Antibody variants against multifunctional methyltransferase subunit trm112

The target was multifunctional methyltransferase subunit trm112 from Neurospora crassa.

Target sequence: MKVMTLNFLTCAVKNCKSSNDSFPLHPKEAELAKDDIEINPQLLINVLPRIDWAALRTTSTELGFPTLPEQPPSPEDLQSDEALLKELHELLMETQMMEGKLVCGHCGHEYAVKNGVANFLLPSHLV

Starting antibody Fv, numbered sequentially along each chain: VH: EVQLVQSGAEVKKPGSSVKVSCKASGYREIVKGIHWVRQAPGQGLEWIGEIHIFSGDTKYNQKFKDRATLTVDKSTSTAYMELSSLRSEDTAVYYCARPKFAGPDNFLGVWGQGTLVTVSS VL: DIQMTQSPSSVSASVGDRVTITCKASQSISDYLAWYQQKPGKSPKLLIYKASNLASGVPSRFSDSGSGTDFTLTISSLQPEDFATYFCQQDYSLPLTFGGGTKVEIK

The predicted pose of the binder on its target:
Amino acid sequence: MKVMTLNFLTCAVKNCKSSNDSFPLHPKEAELAKDDIEINPQLLINVLPRIDWAALRTTSTELGFPTLPEQPPSPEDLQSDEALLKELHELLMETQMMEGKLVCGHCGHEYAVKNGVANFLLPSHLV
Amino acid sequence: EVQLVQSGAEVKKPGSSVKVSCKASGYREIVKGIHWVRQAPGQGLEWIGEIHIFSGDTKYNQKFKDRATLTVDKSTSTAYMELSSLRSEDTAVYYCARPKFAGPDNFLGVWGQGTLVTVSS
Amino acid sequence: DIQMTQSPSSVSASVGDRVTITCKASQSISDYLAWYQQKPGKSPKLLIYKASNLASGVPSRFSDSGSGTDFTLTISSLQPEDFATYFCQQDYSLPLTFGGGTKVEIK
């Protein structure tokens, strides 16, 4: 599962759907892998407005990345700052969570990640 | 599975240098670095420093700052520890190790097999 | 640097005994403590991390108690494969520092 995918996942437990603490899910006991993917600056420019930047800062710090700036970069920043472009490409496109768990900040439910696949199947009593 | 494979045992003379390699296989470490820890015969463990494979950023135990150099070859996923001005008290098994999990913590879940460095005249 | 003091330096015990090993930090380290097992001629193996978390594949007879400065590793029923040296380690601040070790011998 790509690290970018964390930015679009919310807790699936019924009572969490109205809570602000159900997003983002928090990675725990994570094992990461890197895929070599060719940099595509235009893809990052197109995706960045869809990213919840505060959530990305939270989850990337929990995974041990250097803390991201408080403000998201502009398209101009991505075009002029090669180091920043490479950092975001590595984090968003090349980094995969292979093992571990995603934990809801509201209810504490744990979603397993095994072999790069997150399991969102819930026991019947939580649906 | 991540494995760390170290270079073989070495015998060195006082005043010389040694360079130990540590090759990572399996998943590439992209967030946490490679730590170096040594163990003299019959003694405890001593942390030398840490290097991050992709950034090349290093942190050293001040005790070793002037003699230890940590480097990395990203293309081969190999970390190196060089210790200069060797003395007999540098005789030890040198380990590379890393955290198993991504995150800020340094609980070392993956260890190399160790490299015995013997310093004798 | 934070000093980590282990006691005892060695213990002789029989299979089935309860064994306790203590680790004391020279200042509070909160719960940033790990325990390692090392068998003769082998690399250290992580047993417990962040004071209370059992590493994968480690038997439930191993446990930790304590926080701040005083920590105790307990082996509730010693097995023949538990013959080893045990080390604590703090990750509260750099440099990472280790206890002097406790050798567990089976009689």

Nothing was measured in a laboratory: the structures were computed, and each effect was judged by how a predictive model rated the interface.

The first variant changed heavy F to N at position 101, and it ranked far lower than the starting design, which served as the reference. Heavy F101 had rested against target E29 and E31. With asparagine, the model could not place the antibody reliably, suggesting that a small polar amide was a poor substitute for a broad ring lying along the glutamates' carbon atoms.

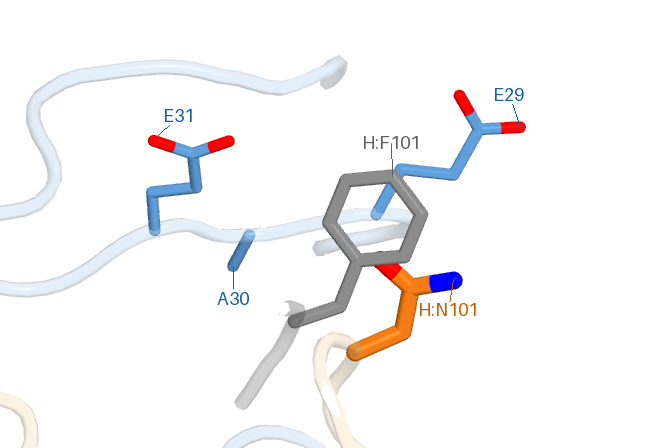
Heavy F to N at position 101, with the old side chain in gray, the new one in orange, and target E29, A30 and E31 in blue. Each close-up shows one of several predicted models, with close polar atoms joined by dashes; the description keeps to bonds found in a majority of the models.

Heavy I to N at position 30 was then paired with heavy A to Y at position 102. By the model, this variant was much less likely to bind. Heavy I30 had only grazed target L32, whereas heavy A102 had made a backbone hydrogen bond with target A30 and nestled against target A30, L32 and L63. No dependable pose emerged. Tyrosine may have been too large for the alanine's space, although the two changes were not separated.

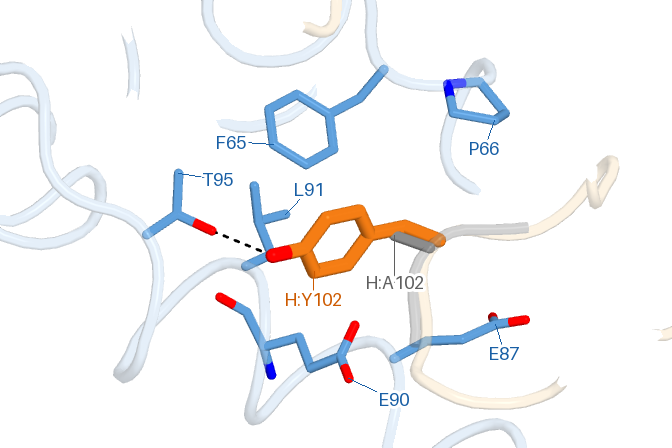
Heavy A to Y at position 102, with the old binder laid onto the new pose and target F65, P66, E87, E90, L91 and T95 drawn.

Changing heavy F to K at position 54 left the ranking about the same. The phenylalanine had leaned on target K34. In a shifted pose, the lysine formed a salt bridge with target E90 but also lay near the positive charge of target K34, so attraction and repulsion may have offset each other.

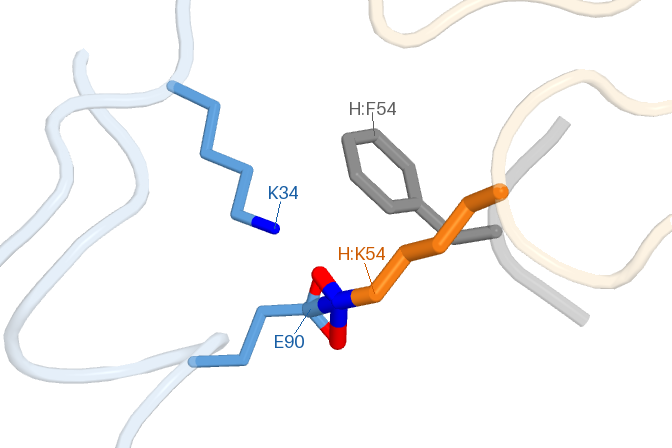
Heavy F to K at position 54, with target K34 and E90.

With heavy F to H at position 54 and heavy F to I at position 101, the modelled interface deteriorated sharply. The original rings had met target K34 and target E29 and E31, respectively, and the new pose was too uncertain to read. If position 101 was responsible, hydrophobicity alone was insufficient there, perhaps because branched isoleucine lacks a flat face.

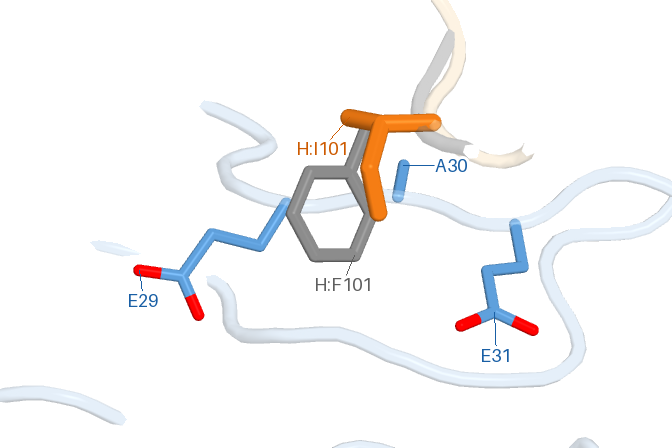
Heavy F to I at position 101, with target E29, A30 and E31.

Heavy R to K at position 28 was predicted to be tolerated, ranking about level with the reference. The arginine had brushed target L32 and A33, while the lysine made a salt bridge with target E31 and lay against target A33 and M98. The pose moved, taking heavy F54 from target K34 to target F65 and E90. The contacts seemed to have been rearranged without net benefit.

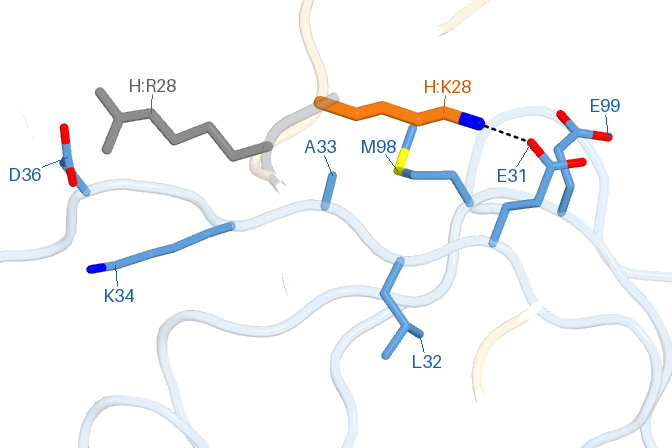
Heavy R to K at position 28, with target E31, L32, A33, K34, D36, M98 and E99.

Heavy F to K at position 54 returned alongside heavy N to Q at position 106, and predicted binding was essentially unchanged. Heavy K54 again traded the ring's packing for a salt bridge with target E90, while remaining near the like charge of target K34. Neither amide at position 106 touched the target consistently. Heavy R28 gained a backbone hydrogen bond with target K34 and a salt bridge with target D35, yet even these did not lift the ranking.

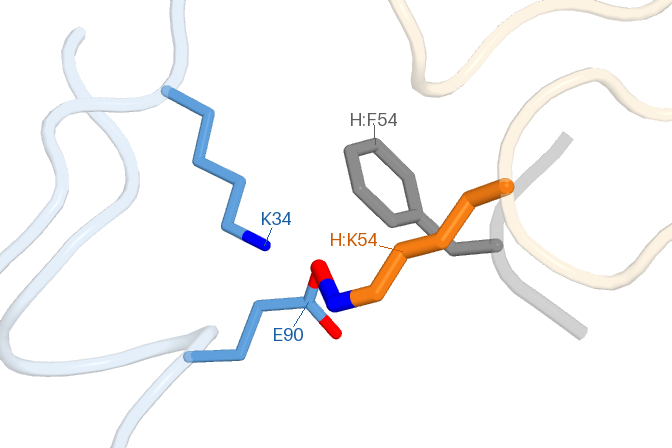
Heavy F to K at position 54, shown with target K34 and E90.

A variant carrying heavy I to D at position 30 was about as likely to bind as the reference, by the model. In place of a faint contact with target L32, the aspartate paired with target K34 but approached the negative charge of target E90. The pose shifted, and heavy F54 lost its contact with target K34. These neighbouring opposite charges on the target may have made it hard to attract one without repelling the other.

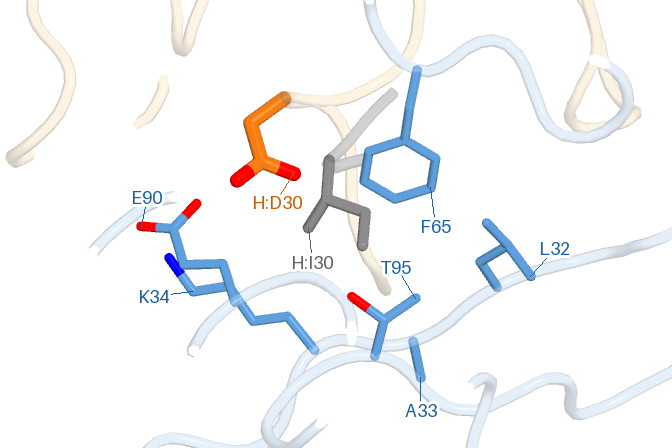
Heavy I to D at position 30, with target L32, A33, K34, F65, E90 and T95.

Heavy F to R at position 101 was predicted to be severely damaging. A positive side chain might have seemed a natural partner for target E29 and E31, but the ring's contacts with them gave way to an unreliable pose. Shape apparently mattered more here than complementary charge.

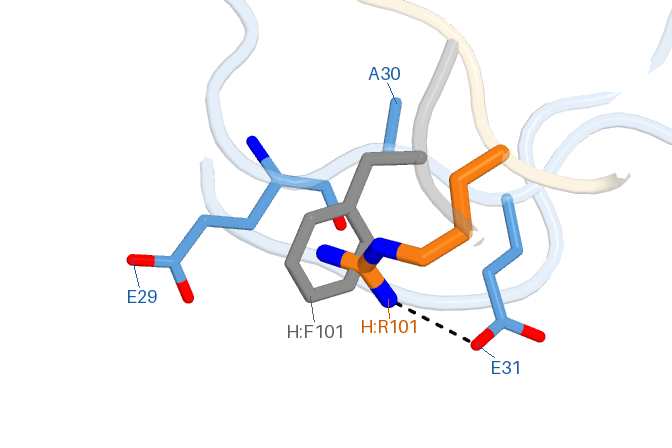
Heavy F to R at position 101, with target E29, A30 and E31.

The next variant combined heavy F to Y at position 101 with heavy P to S at position 104. It was predicted to impair binding, though with some doubt. Tyrosine kept the ring against target E29 and E31, consistent with a preference for aromatics. Proline had skimmed target T61, E62 and G64, and serine skimmed only G64. The contacts did not clearly explain the result; the added hydroxyl on the ring or a more flexible loop could have contributed.

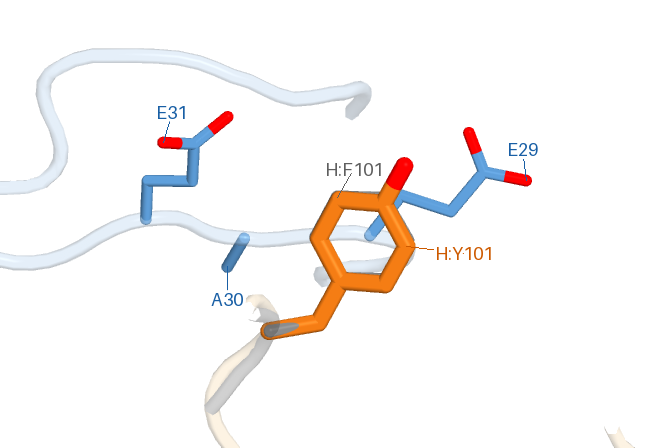
Heavy F to Y at position 101, with target E29, A30 and E31.

Heavy K to L at position 32, also made on the starting design, ranked far higher and became the new reference. The lysine had found no lasting partner, whereas leucine settled against target G64 and F65, where a nonpolar side chain plausibly suited the exposed backbone and aromatic ring. As the pose shifted, heavy I30 gained contact with target A33, and heavy F54 left target K34. Heavy R28 formed a backbone hydrogen bond with target K34 and a salt bridge with target D35. Both bonds had appeared earlier without benefit, so the new packing was the likelier explanation.

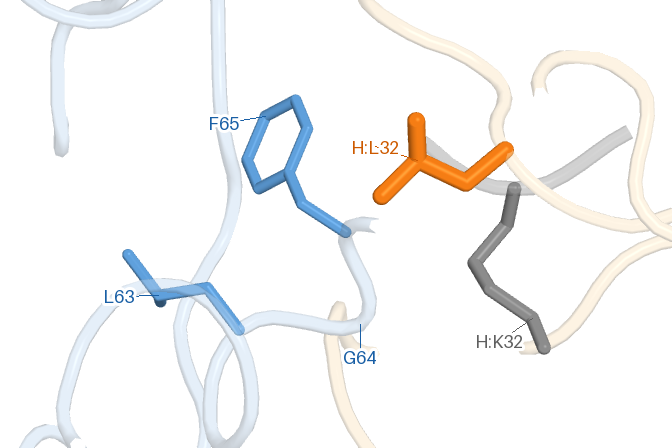
Heavy K to L at position 32, with target L63, G64 and F65.

On this reference, heavy L to K at position 32 was combined with heavy G to S at position 56. The modelled interface deteriorated, and the leucine was retained. The variant lost the leucine's contacts with target G64 and F65, along with heavy H52's hydrogen bond to the target G64 backbone and its contact with target P66. Position 56 had no stable target contact as either residue, which pointed toward the reversal as the cause without proving it.

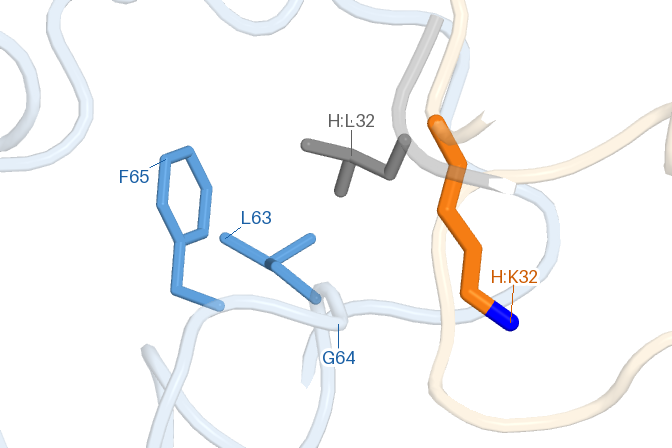
Heavy L to K at position 32, with target L63, G64 and F65.

Together, heavy I to E at position 30 and heavy A to V at position 102 were predicted to impair binding greatly. In the reference, heavy I30 now shared a backbone hydrogen bond with target L32 and lay against target L32, A33, K34 and T95, while heavy A102 still bonded to the backbone of target A30. The variant had no trustworthy pose. Burying a charge at position 30, crowding position 102, or both could have explained this.

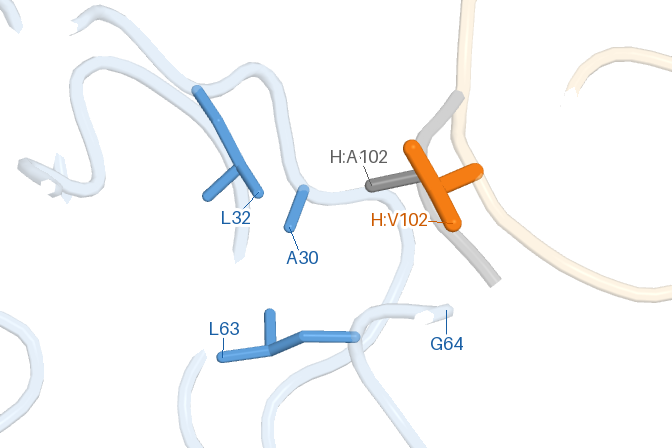
Heavy A to V at position 102, with target A30, L32, L63 and G64.

Heavy G to N at position 103 ranked slightly higher and joined heavy L32 in the reference. Glycine had made a backbone hydrogen bond with target L63. Asparagine instead bonded to the backbone of target P27, E29, A30 and E62 and touched target K28. An amide can both donate and accept hydrogen bonds, which probably suited these exposed backbone groups. Losing the glycine's bond and heavy A102's packing against target A30 may have limited the gain.

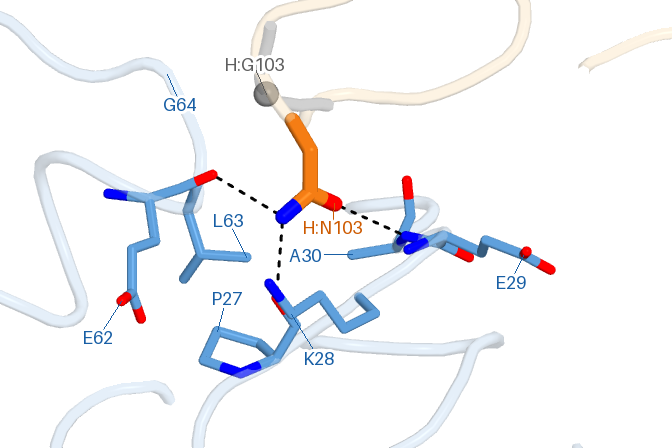
Heavy G to N at position 103, with target P27, K28, E29, A30, E62, L63 and G64.

Adding heavy G to Y at position 33 and heavy F to K at position 54 was predicted to be advantageous, and both changes were kept. Tyrosine lightly touched target G64, where glycine had made no regular contact. Lysine preserved the phenylalanine's contacts with target F65 and P66 and added a salt bridge with target E90. Unlike in the earlier K54 variants, no close approach to target K34 appeared, which may have let the salt bridge pay off. Neither change was tested alone on this reference, so the credit could not be divided.

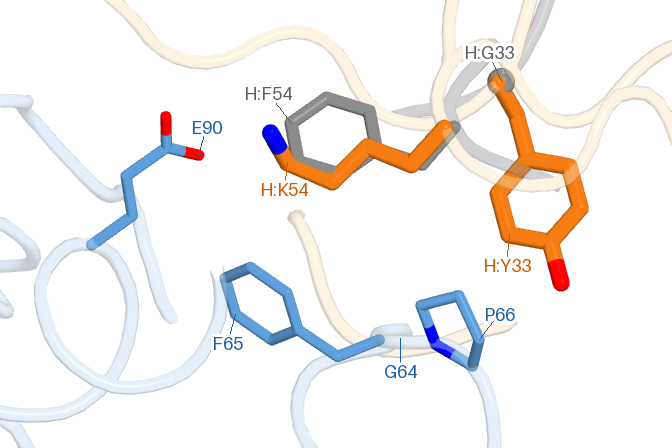
Heavy F to K at position 54 and heavy G to Y at position 33, with target G64, F65, P66 and E90.

This variant was the best overall and ranked far higher than the start, with a confidently predicted interface. Its new residues were heavy L32, Y33, K54 and N103.

Final design: VH: EVQLVQSGAEVKKPGSSVKVSCKASGYREIVLYIHWVRQAPGQGLEWIGEIHIKSGDTKYNQKFKDRATLTVDKSTSTAYMELSSLRSEDTAVYYCARPKFANPDNFLGVWGQGTLVTVSS VL: DIQMTQSPSSVSASVGDRVTITCKASQSISDYLAWYQQKPGKSPKLLIYKASNLASGVPSRFSDSGSGTDFTLTISSLQPEDFATYFCQQDYSLPLTFGGGTKVEIK

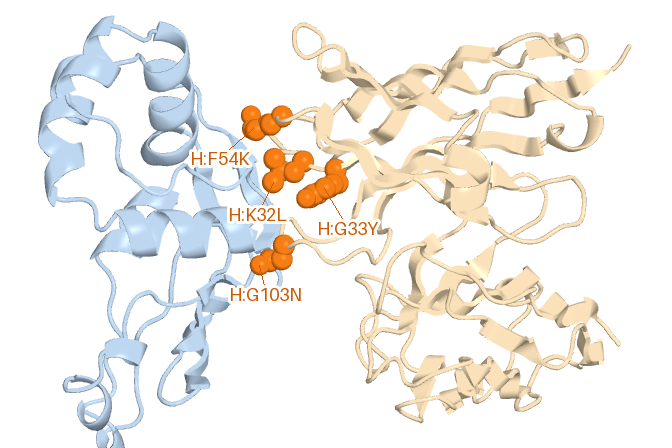
The whole final complex, with the target in pale blue, the binder in pale orange, and the side chains that differ from the start as orange spheres.

For this target, the predictions favored an interface carried by the heavy chain, combining backbone hydrogen bonds with nonpolar packing. Heavy R28, I30 and A102 bonded to the backbone of target K34, L32 and A30, respectively, and the arginine also paired with target D35. The largest gain came from a hydrophobic leucine at heavy position 32 against target G64 and F65, with heavy H52 and S55 meeting the neighbouring target P66. The model also favored phenylalanine at heavy position 101 and, slightly, a hydrogen-bonding amide at 103. Lysine at heavy position 54, reaching target E90, was favored in the later pose together with heavy Y33.

The predictions argued against nonaromatic residues at heavy position 101 and a return to lysine at 32. Larger residues at heavy position 102 also looked risky, although they were only tried alongside polar changes at heavy position 30. New salt bridges alone offered no predicted advantage in the starting design, including those that brought a like charge close to target K34 or E90.